# Antibody Fv mutations against a RelE/ParE family toxin

The starting design was an antibody Fv directed at a type II toxin-antitoxin RelE/ParE family toxin from Streptomycetaceae. All structures and effects described here were computed, and no binding was measured.

Target: MEPSEAVQDVLADPKLSVELFSAIVALTVAIAEDPWLPASSARDSVGDWRRLPISHGRGLVEYVIDAEHHVVRLTRIIPL

Starting design: VH: EVQLEQSGAELMKPGASVKISCKATGYSITDLDMEWIKQRPGHSLEWIGEINAKKGKSYYNEKVKGKVTFTADASSNTAYMQLSSLTSEDSAVYYCARNEDGFDYWGQGTTLTVSS VL: DIELTQSPATLSVTPGDSVSLSCRASQSVDIFFHWYQQKSHESPRLLIKYAKKRDSGIPSRFSGSGSGTDFTLSINSVETEDFGVYFCQQDLEYPYTFGGGTKLDIK

Predicted starting complex, target first:
């Protein structure tokens, strides 16, 4: 699991609520266990760029499945 | 300052083909999907499809039935839509739009008029 | 295909009024739902992304709510520049679809 610079900036923001932070951490664990989990949806026609809603309408996590390097790259967190 | 600039209006005869261009500035077309949308006068917006220029993959709305082909040229940062076998039903304004968290930037539109 | 149904088709209002526009999806689109404004002779403009987040530069009098199948766009104290057509759109699954539009007219 490799977070982008944008993701690291969100996670380091002191205004980030404990609830949102905890929800994001739980999602990163779930994504690491199964990047193709049913709650995620494709962002594009290729399907490896995924979107996953954060519980209770807190936002959205985007990630890319890099099967060639066996890694998931967290690209963005969009708080709502 | 992201901008999408489309080619000018087209007046075409039935049965012809036309190619509409969409030149992007302020970002690379290989970074985000490009969407194509049709709007007939007095009608809603109709999604034609999209192209991922980085991977060279396109998805077309089934309703366009092989009428449409998308291409992209990374060196000129320009996407293209070709419409073939034109009929009066193809008369519309056509938009390109960038897809980042919705269609956040749109071209100015290209008016296509098909008349005998 | 996911059908989006907008209502009403037309709203006639006086500047200063507050309004709500409705969009219903034929099946759940979760939060993958956006609102656009199109003024006469212009390209559409993204207003609200993911049901409730204003795009950059969108005035705070615009707000969005809903998830799943029922969505609302609210405009508090309509201004003369707000008249035009409003479209909803989903991008959960192909084909992406738009609603039929709600025209906001001056009374």
């Amino acid at each position: 699991m490799e977070p982008s610079e944008a993701v690291q900036d969100v996670l380091a923001d002191p205004k980030l609520s404990v609830e949102l932070f905890s929800a994001i951490v739980a999602l990163t664990v779930a994504i690491a266990e199964d990047p193709w989990l049913p709650a995620s949806s494709a962002r594009d026609s290729v399907g490896d760029w995924r979107r996953l809603p954060i519980s209770h309408g807190r936002g959205l996590v985007e990630y890319v499945i890099d099967a060639e390097h066996h890694v998931v790259r967290l690209t963005r967190i969009i708080p709502l | 300052e992201v901008q999408l600039e489309q080619s000018g209006a087209e007046l075409m005869k039935p049965g012809a083909s036309v190619k509409i261009s969409c030149k992007a500035t302020g970002y690379s077309i290989t970074d985000l999907d490009m969407e194509w949308i049709k709007q007939r006068p007095g009608h809603s917006l109709e999604w034609i499809g999209e192209i991922n220029a980085k991977k060279g993959k396109s998805y077309y709305n089934e309703k366009v039935k092989g009428k449409v082909t998308f291409t992209a040229d990374a060196s000129s940062n320009t996407a293209y839509m070709q419409l073939s076998s034109l009929t009066s039903e193809d008369s519309a304004v056509y938009y390109c739009a960038r897809n980042e968290d919705g269609f956040d930037y749109w071209g100015q539109g290209t008016t296509l008029t098909v008349s005998s | 295909d996911i059908e989006l149904t907008q209502s009403p088709a037309t709203l006639s209002v006086t500047p200063g009024d507050s309004v709500s526009l409705s969009c219903r999806a034929s099946q759940s689109v979760d939060i993958f739902f956006h609102w656009y404004q199109q003024k006469s002779h212009e390209s559409p403009r993204l207003l609200i992304k993911y049901a409730k987040k204003r795009d950059s530069g969108i005035p705070s009098r615009f707000s969005g709510s809903g998830s799943g199948t029922d969505f609302t766009l609210s405009i508090n104290s309509v201004e003369t520049e707000d008249f035009g057509v409003y479209f909803c759109q989903q991008d959960l699954e192909y084909p992406y679809t738009f609603g039929g539009g709600t025209k906001l007219d001056i009374k």

Numbering is sequential along the target, heavy chain (HC) and light chain (LC), rather than following an antibody scheme.

The HC met the target loop spanning Arg43 to Asp48, and its CDR-H3 also reached target Arg76. The LC lay across target Arg51, Pro53, Leu60, Ile78 and Leu80, with CDR-L3 extending to target Ser45. Each mutant was made from the best design so far and replaced it only when predicted to be better.

## LC D30M

LC D30M was predicted to be tolerated, with no gain to carry forward. This CDR-L1 position only grazed the target, at Pro53 before and Ala39 afterwards. LC Ile31 picked up packing on target Pro53, while LC Phe32 lost it on target Leu60.

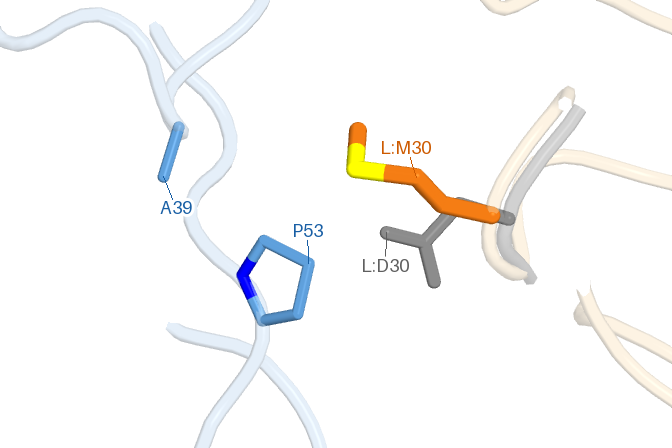
LC D30M near target Ala39 and Pro53, with the old side chain gray, the new one orange and target residues blue. These views use one predicted model apiece and draw its polar contacts as dashes; the text follows the consensus of the predictions, so the two can differ.

## HC K55H + LC Y94M

Predicted affinity was about unchanged with HC K55H + LC Y94M, and neither was kept. HC Lys55 had packed on target Val46 and formed a salt bridge with target Asp48. LC Tyr94 had rested on target Ser45 and hydrogen-bonded to its backbone. Neither replacement could be placed reliably, so this is weak evidence that those contacts were dispensable.

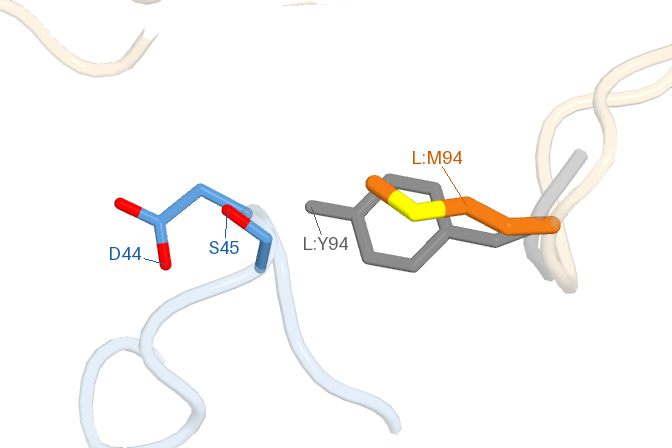
LC Y94M near target Asp44 and Ser45.

## LC F32M

LC F32M was expected to be a weaker binder. The CDR-L1 phenylalanine had lain against target Arg51, Pro53 and Leu60. The mutant's pose was uncertain, but a flat ring plausibly covers that surface better than flexible methionine.

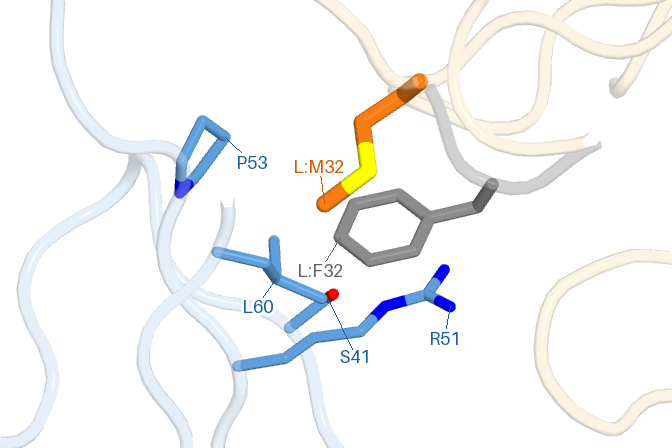
LC F32M near target Ser41, Arg51, Pro53 and Leu60.

## LC Y50F

Predicted affinity decreased with LC Y50F. The CDR-L2 tyrosine had packed against target Leu60, Ile78 and Leu80. Phenylalanine lacks only the hydroxyl, suggesting a role for that group, although no hydrogen bond to the target had been seen and the new pose was unreliable.

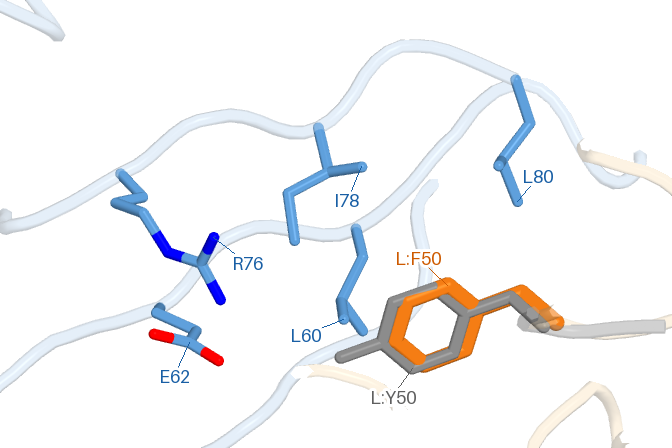
LC Y50F near target Leu60, Glu62, Arg76, Ile78 and Leu80.

## HC L32F + LC L92Y

HC L32F + LC L92Y was predicted to bind more weakly. HC Leu32 had only brushed target Arg43, and LC Leu92 target Ser41 and Arg51. Either larger ring may have caused crowding, but the unresolved pose could not confirm this.

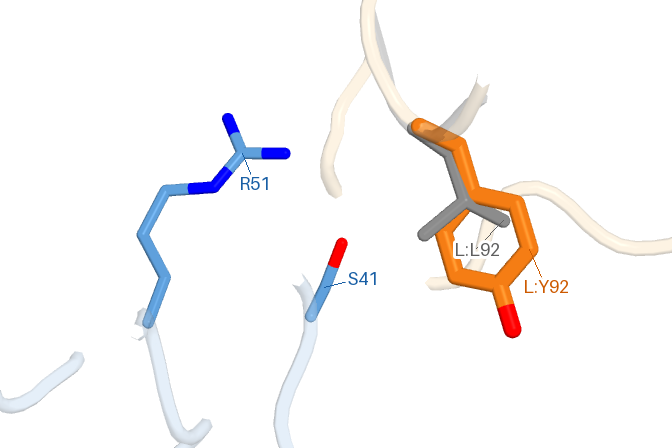
LC L92Y near target Ser41 and Arg51.

## HC K55Y

HC K55Y was predicted to be damaging. Tyrosine, whose placement was uncertain, cannot reproduce this CDR-H2 lysine's salt bridge to target Asp48. Since histidine had been tolerated in a double mutant, the larger ring may have mattered as well as the lost charge.

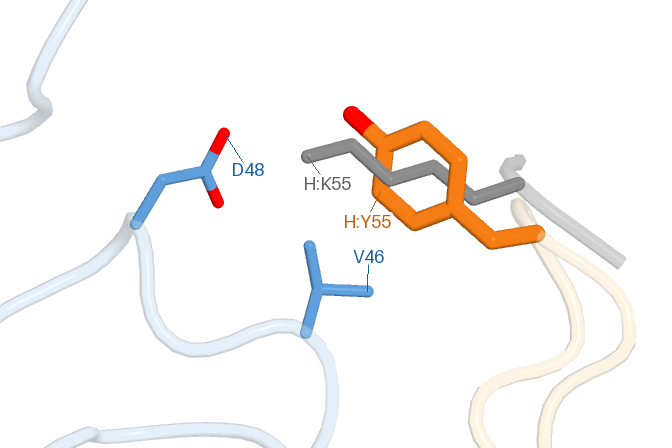
HC K55Y near target Val46 and Asp48.

## LC D30Y

With LC D30Y, predicted affinity decreased. The aspartate had made only glancing contact with target Pro53, and no dependable pose emerged for tyrosine. A rigid ring perhaps fitted poorly where flexible methionine could adapt.

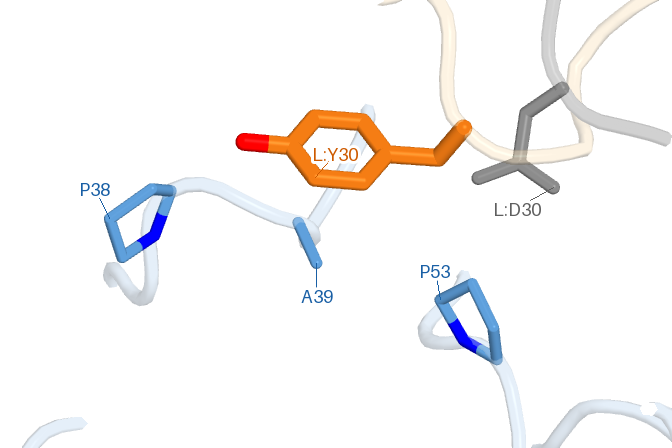
LC D30Y near target Pro38, Ala39 and Pro53.

## HC N99G + LC K52Y

HC N99G + LC K52Y was expected to be a weaker binder. HC Asn99 had made a backbone hydrogen bond to target Arg43. LC Lys52 had hydrogen-bonded to the target Gly57 backbone and packed on target Leu80. Glycine may have loosened CDR-H3, or tyrosine disrupted the lysine's contacts; the uncertain model did not distinguish these.

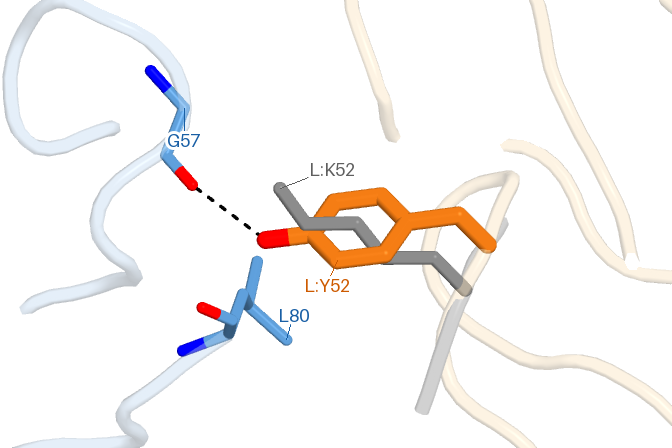
LC K52Y near target Gly57 and Leu80.

## HC D33H + HC K55M

The pair HC D33H + HC K55M was predicted to be damaging. It removed a like-charge pairing between HC Asp33 and target Asp44, but also HC Lys55's salt bridge to target Asp48. Neither new residue had a clear position, and their effects could not be separated.

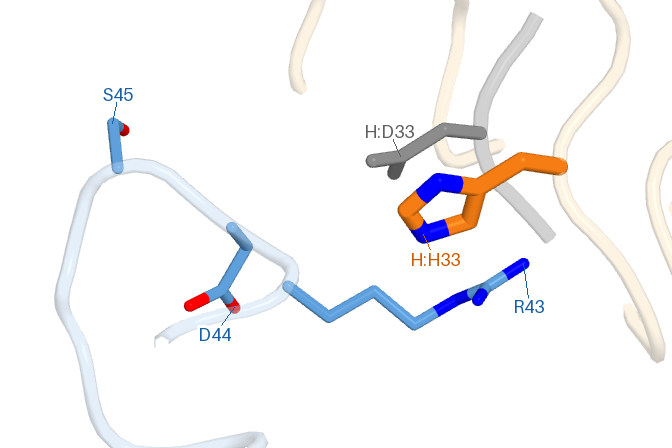
HC D33H near target Arg43, Asp44 and Ser45.

## HC D31S

HC D31S left predicted affinity essentially level and was not retained. The CDR-H1 aspartate had scarcely reached target Trp49, and serine made no lasting contact, consistent with a peripheral position. LC Ile31 again gained packing on target Pro53.

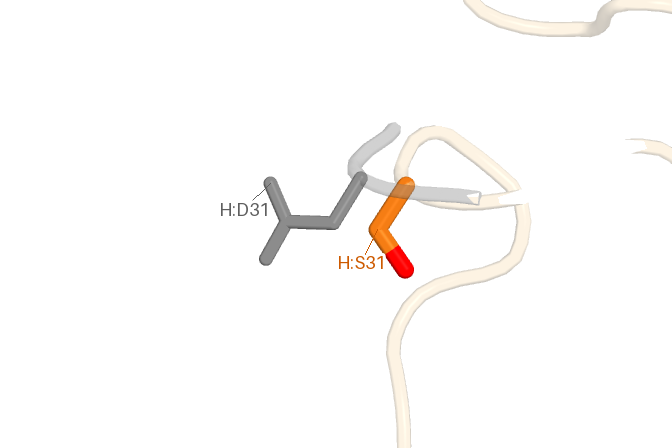
HC D31S, with no target residue close enough to be drawn.

## HC E100Q + HC D101E

HC E100Q + HC D101E was predicted to bind more weakly. HC Glu100 had lightly touched target Arg43 and Arg76, while HC Asp101 formed a salt bridge with target Arg76 close to target Glu62. The pose was doubtful, but neutralizing one acid or lengthening the other may have upset this charged cluster.

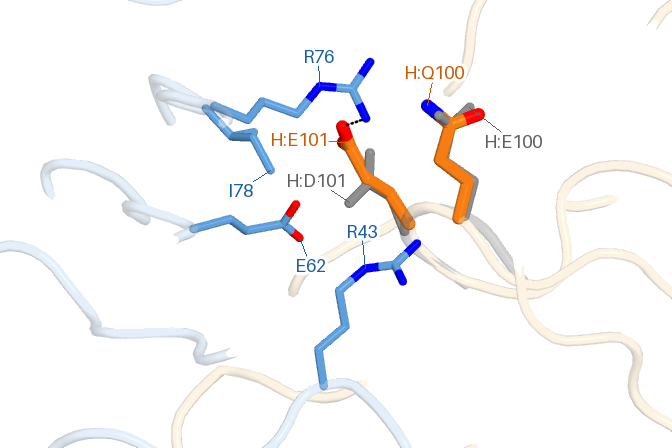
HC E100Q + HC D101E near target Arg43, Glu62, Arg76 and Ile78.

## LC Y50L

Predicted affinity decreased for LC Y50L, which could not be positioned with confidence. Leucine offers less surface to target Leu60, Ile78 and Leu80 and, like phenylalanine, has no hydroxyl. Hydrophobicity alone therefore seemed insufficient here.

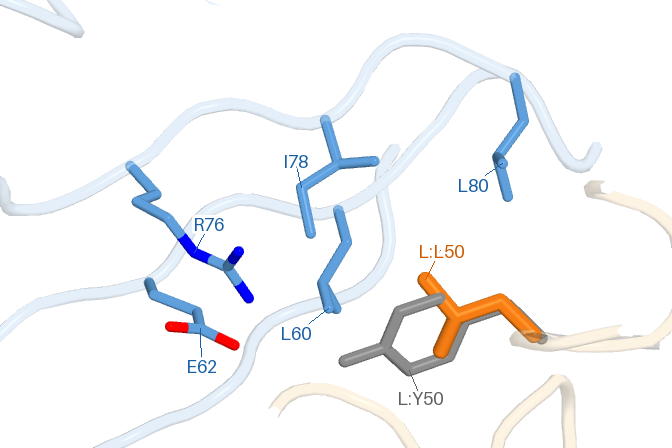
LC Y50L near target Leu60, Glu62, Arg76, Ile78 and Leu80.

## HC L32M + LC A51V

HC L32M + LC A51V was predicted to be advantageous and became the best design so far. HC Leu32 had skimmed target Arg43, but neither new residue, in CDR-H1 or CDR-L2, held a target contact. Elsewhere, LC Ile31 gained packing on target Pro53, LC Tyr94 packing on target Asp44, and LC Tyr96 a hydrogen bond to the target Arg43 backbone. This suggested an indirect adjustment of the loops, attributable to neither mutation individually.

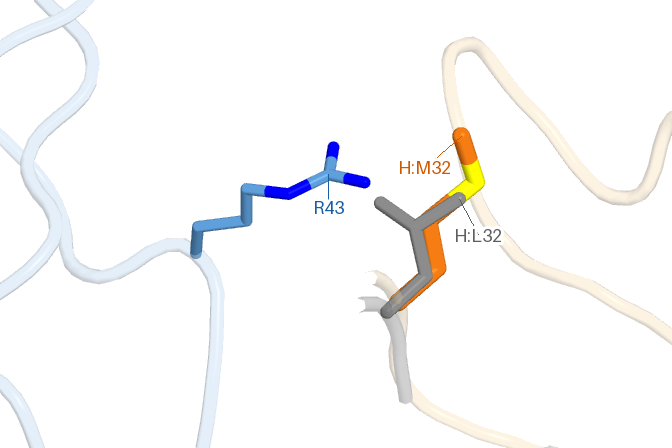
HC L32M near target Arg43.

## LC D91S + LC Y94L

LC D91S + LC Y94L was expected to be a much weaker binder. In CDR-L3, Asp91 had held target Arg51 through a salt bridge and a backbone hydrogen bond. LC Tyr94 had packed on target Asp44 and Ser45 and bonded to the latter's backbone. No reliable pose remained, but serine lacks the charge and leucine the hydroxyl, so both anchors may have suffered.

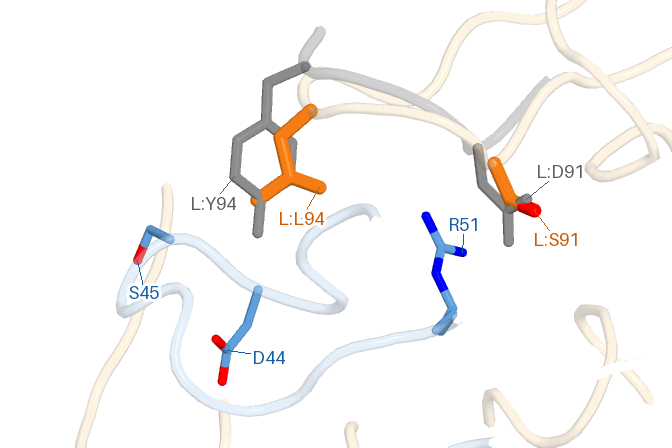
LC D91S + LC Y94L near target Asp44, Ser45 and Arg51.

## HC D33L

HC D33L was predicted to bind much more tightly and was carried forward. The CDR-H1 aspartate had sat near the equally negative target Asp44, whereas leucine packed against target Arg43, Asp44 and Trp49. Replacing repulsion with nonpolar packing probably explained the gain, despite loss of the LC Tyr96 hydrogen bond. Histidine here had brought no predicted gain, but was tested only alongside HC K55M.

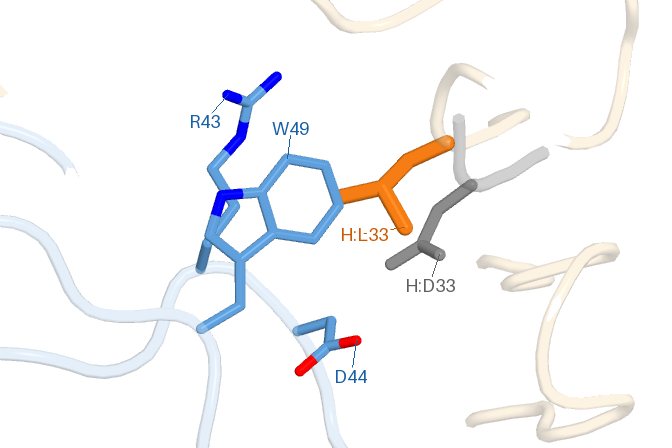
HC D33L near target Arg43, Asp44 and Trp49.

## LC D91H

Predicted affinity decreased with LC D91H, and the aspartate stayed. Histidine preserved the backbone hydrogen bond to target Arg51 but lost the salt bridge. Together with the earlier serine double mutant, this pointed to a need for negative charge.

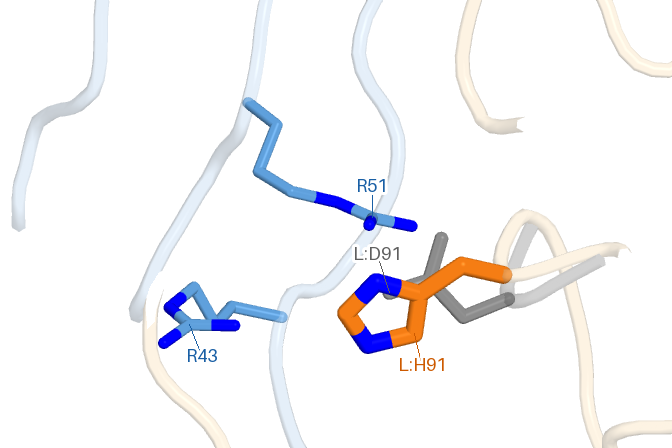
LC D91H near target Arg43 and Arg51.

## HC N52S

Predicted affinity increased with HC N52S, which was kept. The CDR-H2 asparagine had hydrogen-bonded to target Asp44, while serine made no persistent target contact, so the position's own contacts did not explain the gain. The smaller residue may have left room for HC Lys55, which in the resulting model also formed a salt bridge with target Asp44.

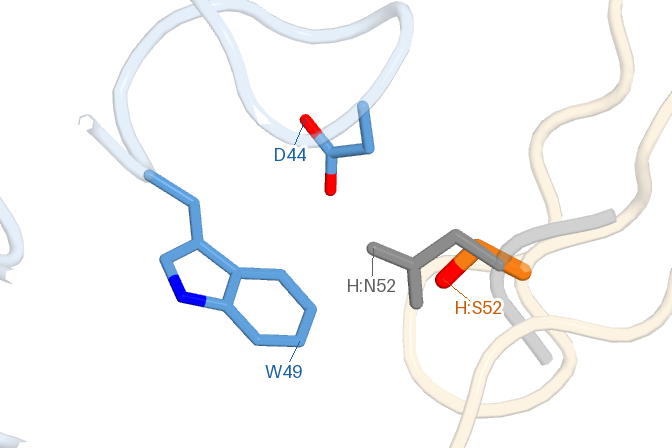
HC N52S near target Asp44 and Trp49.

## The resulting design

The best design overall carried HC L32M + D33L + N52S and LC A51V. It was expected to be a much stronger binder than the starting design, and its interface was modelled with confidence.

Final design: VH: EVQLEQSGAELMKPGASVKISCKATGYSITDMLMEWIKQRPGHSLEWIGEISAKKGKSYYNEKVKGKVTFTADASSNTAYMQLSSLTSEDSAVYYCARNEDGFDYWGQGTTLTVSS VL: DIELTQSPATLSVTPGDSVSLSCRASQSVDIFFHWYQQKSHESPRLLIKYVKKRDSGIPSRFSGSGSGTDFTLSINSVETEDFGVYFCQQDLEYPYTFGGGTKLDIK

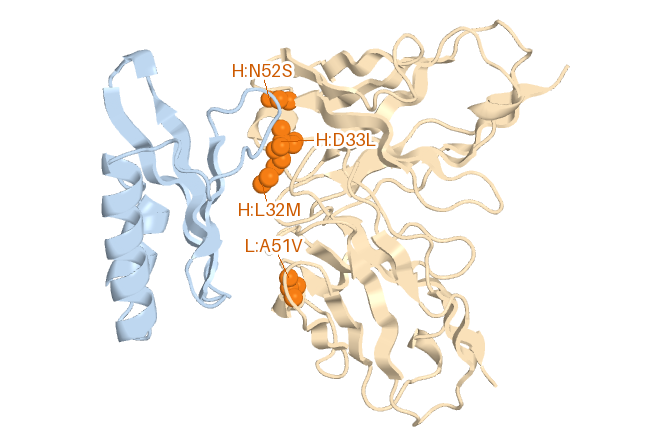
The whole final complex, with the target pale blue, the binder pale orange and side chains that differ from the start as orange spheres.

## What the predictions favor

On the HC side, the predictions favor nonpolar leucine at position 33, against target Arg43, Asp44 and Trp49, and a small serine at position 52. They support keeping HC Lys55 beside target Asp44 and Asp48 and, less directly, the acidic HC Glu100 and Asp101 near target Arg43 and Arg76. HC Met32 and LC Val51 are supported only as a pair.

On the LC side, they favor phenylalanine at 32 over target Arg51, Pro53 and Leu60, tyrosine at 50 over target Leu60, Ile78 and Leu80, and aspartate at 91 opposite target Arg51. LC Lys52, LC Tyr94 and HC Asn99 also held contacts but were never mutated alone.

The predictions argue against an acid at HC 33, tyrosine at HC 55 or LC 30, and giving up the rings at LC 32 and 50 or the charge at LC 91. Overall, they favor nonpolar packing on the target's hydrophobic surfaces, with complementary charges beside it.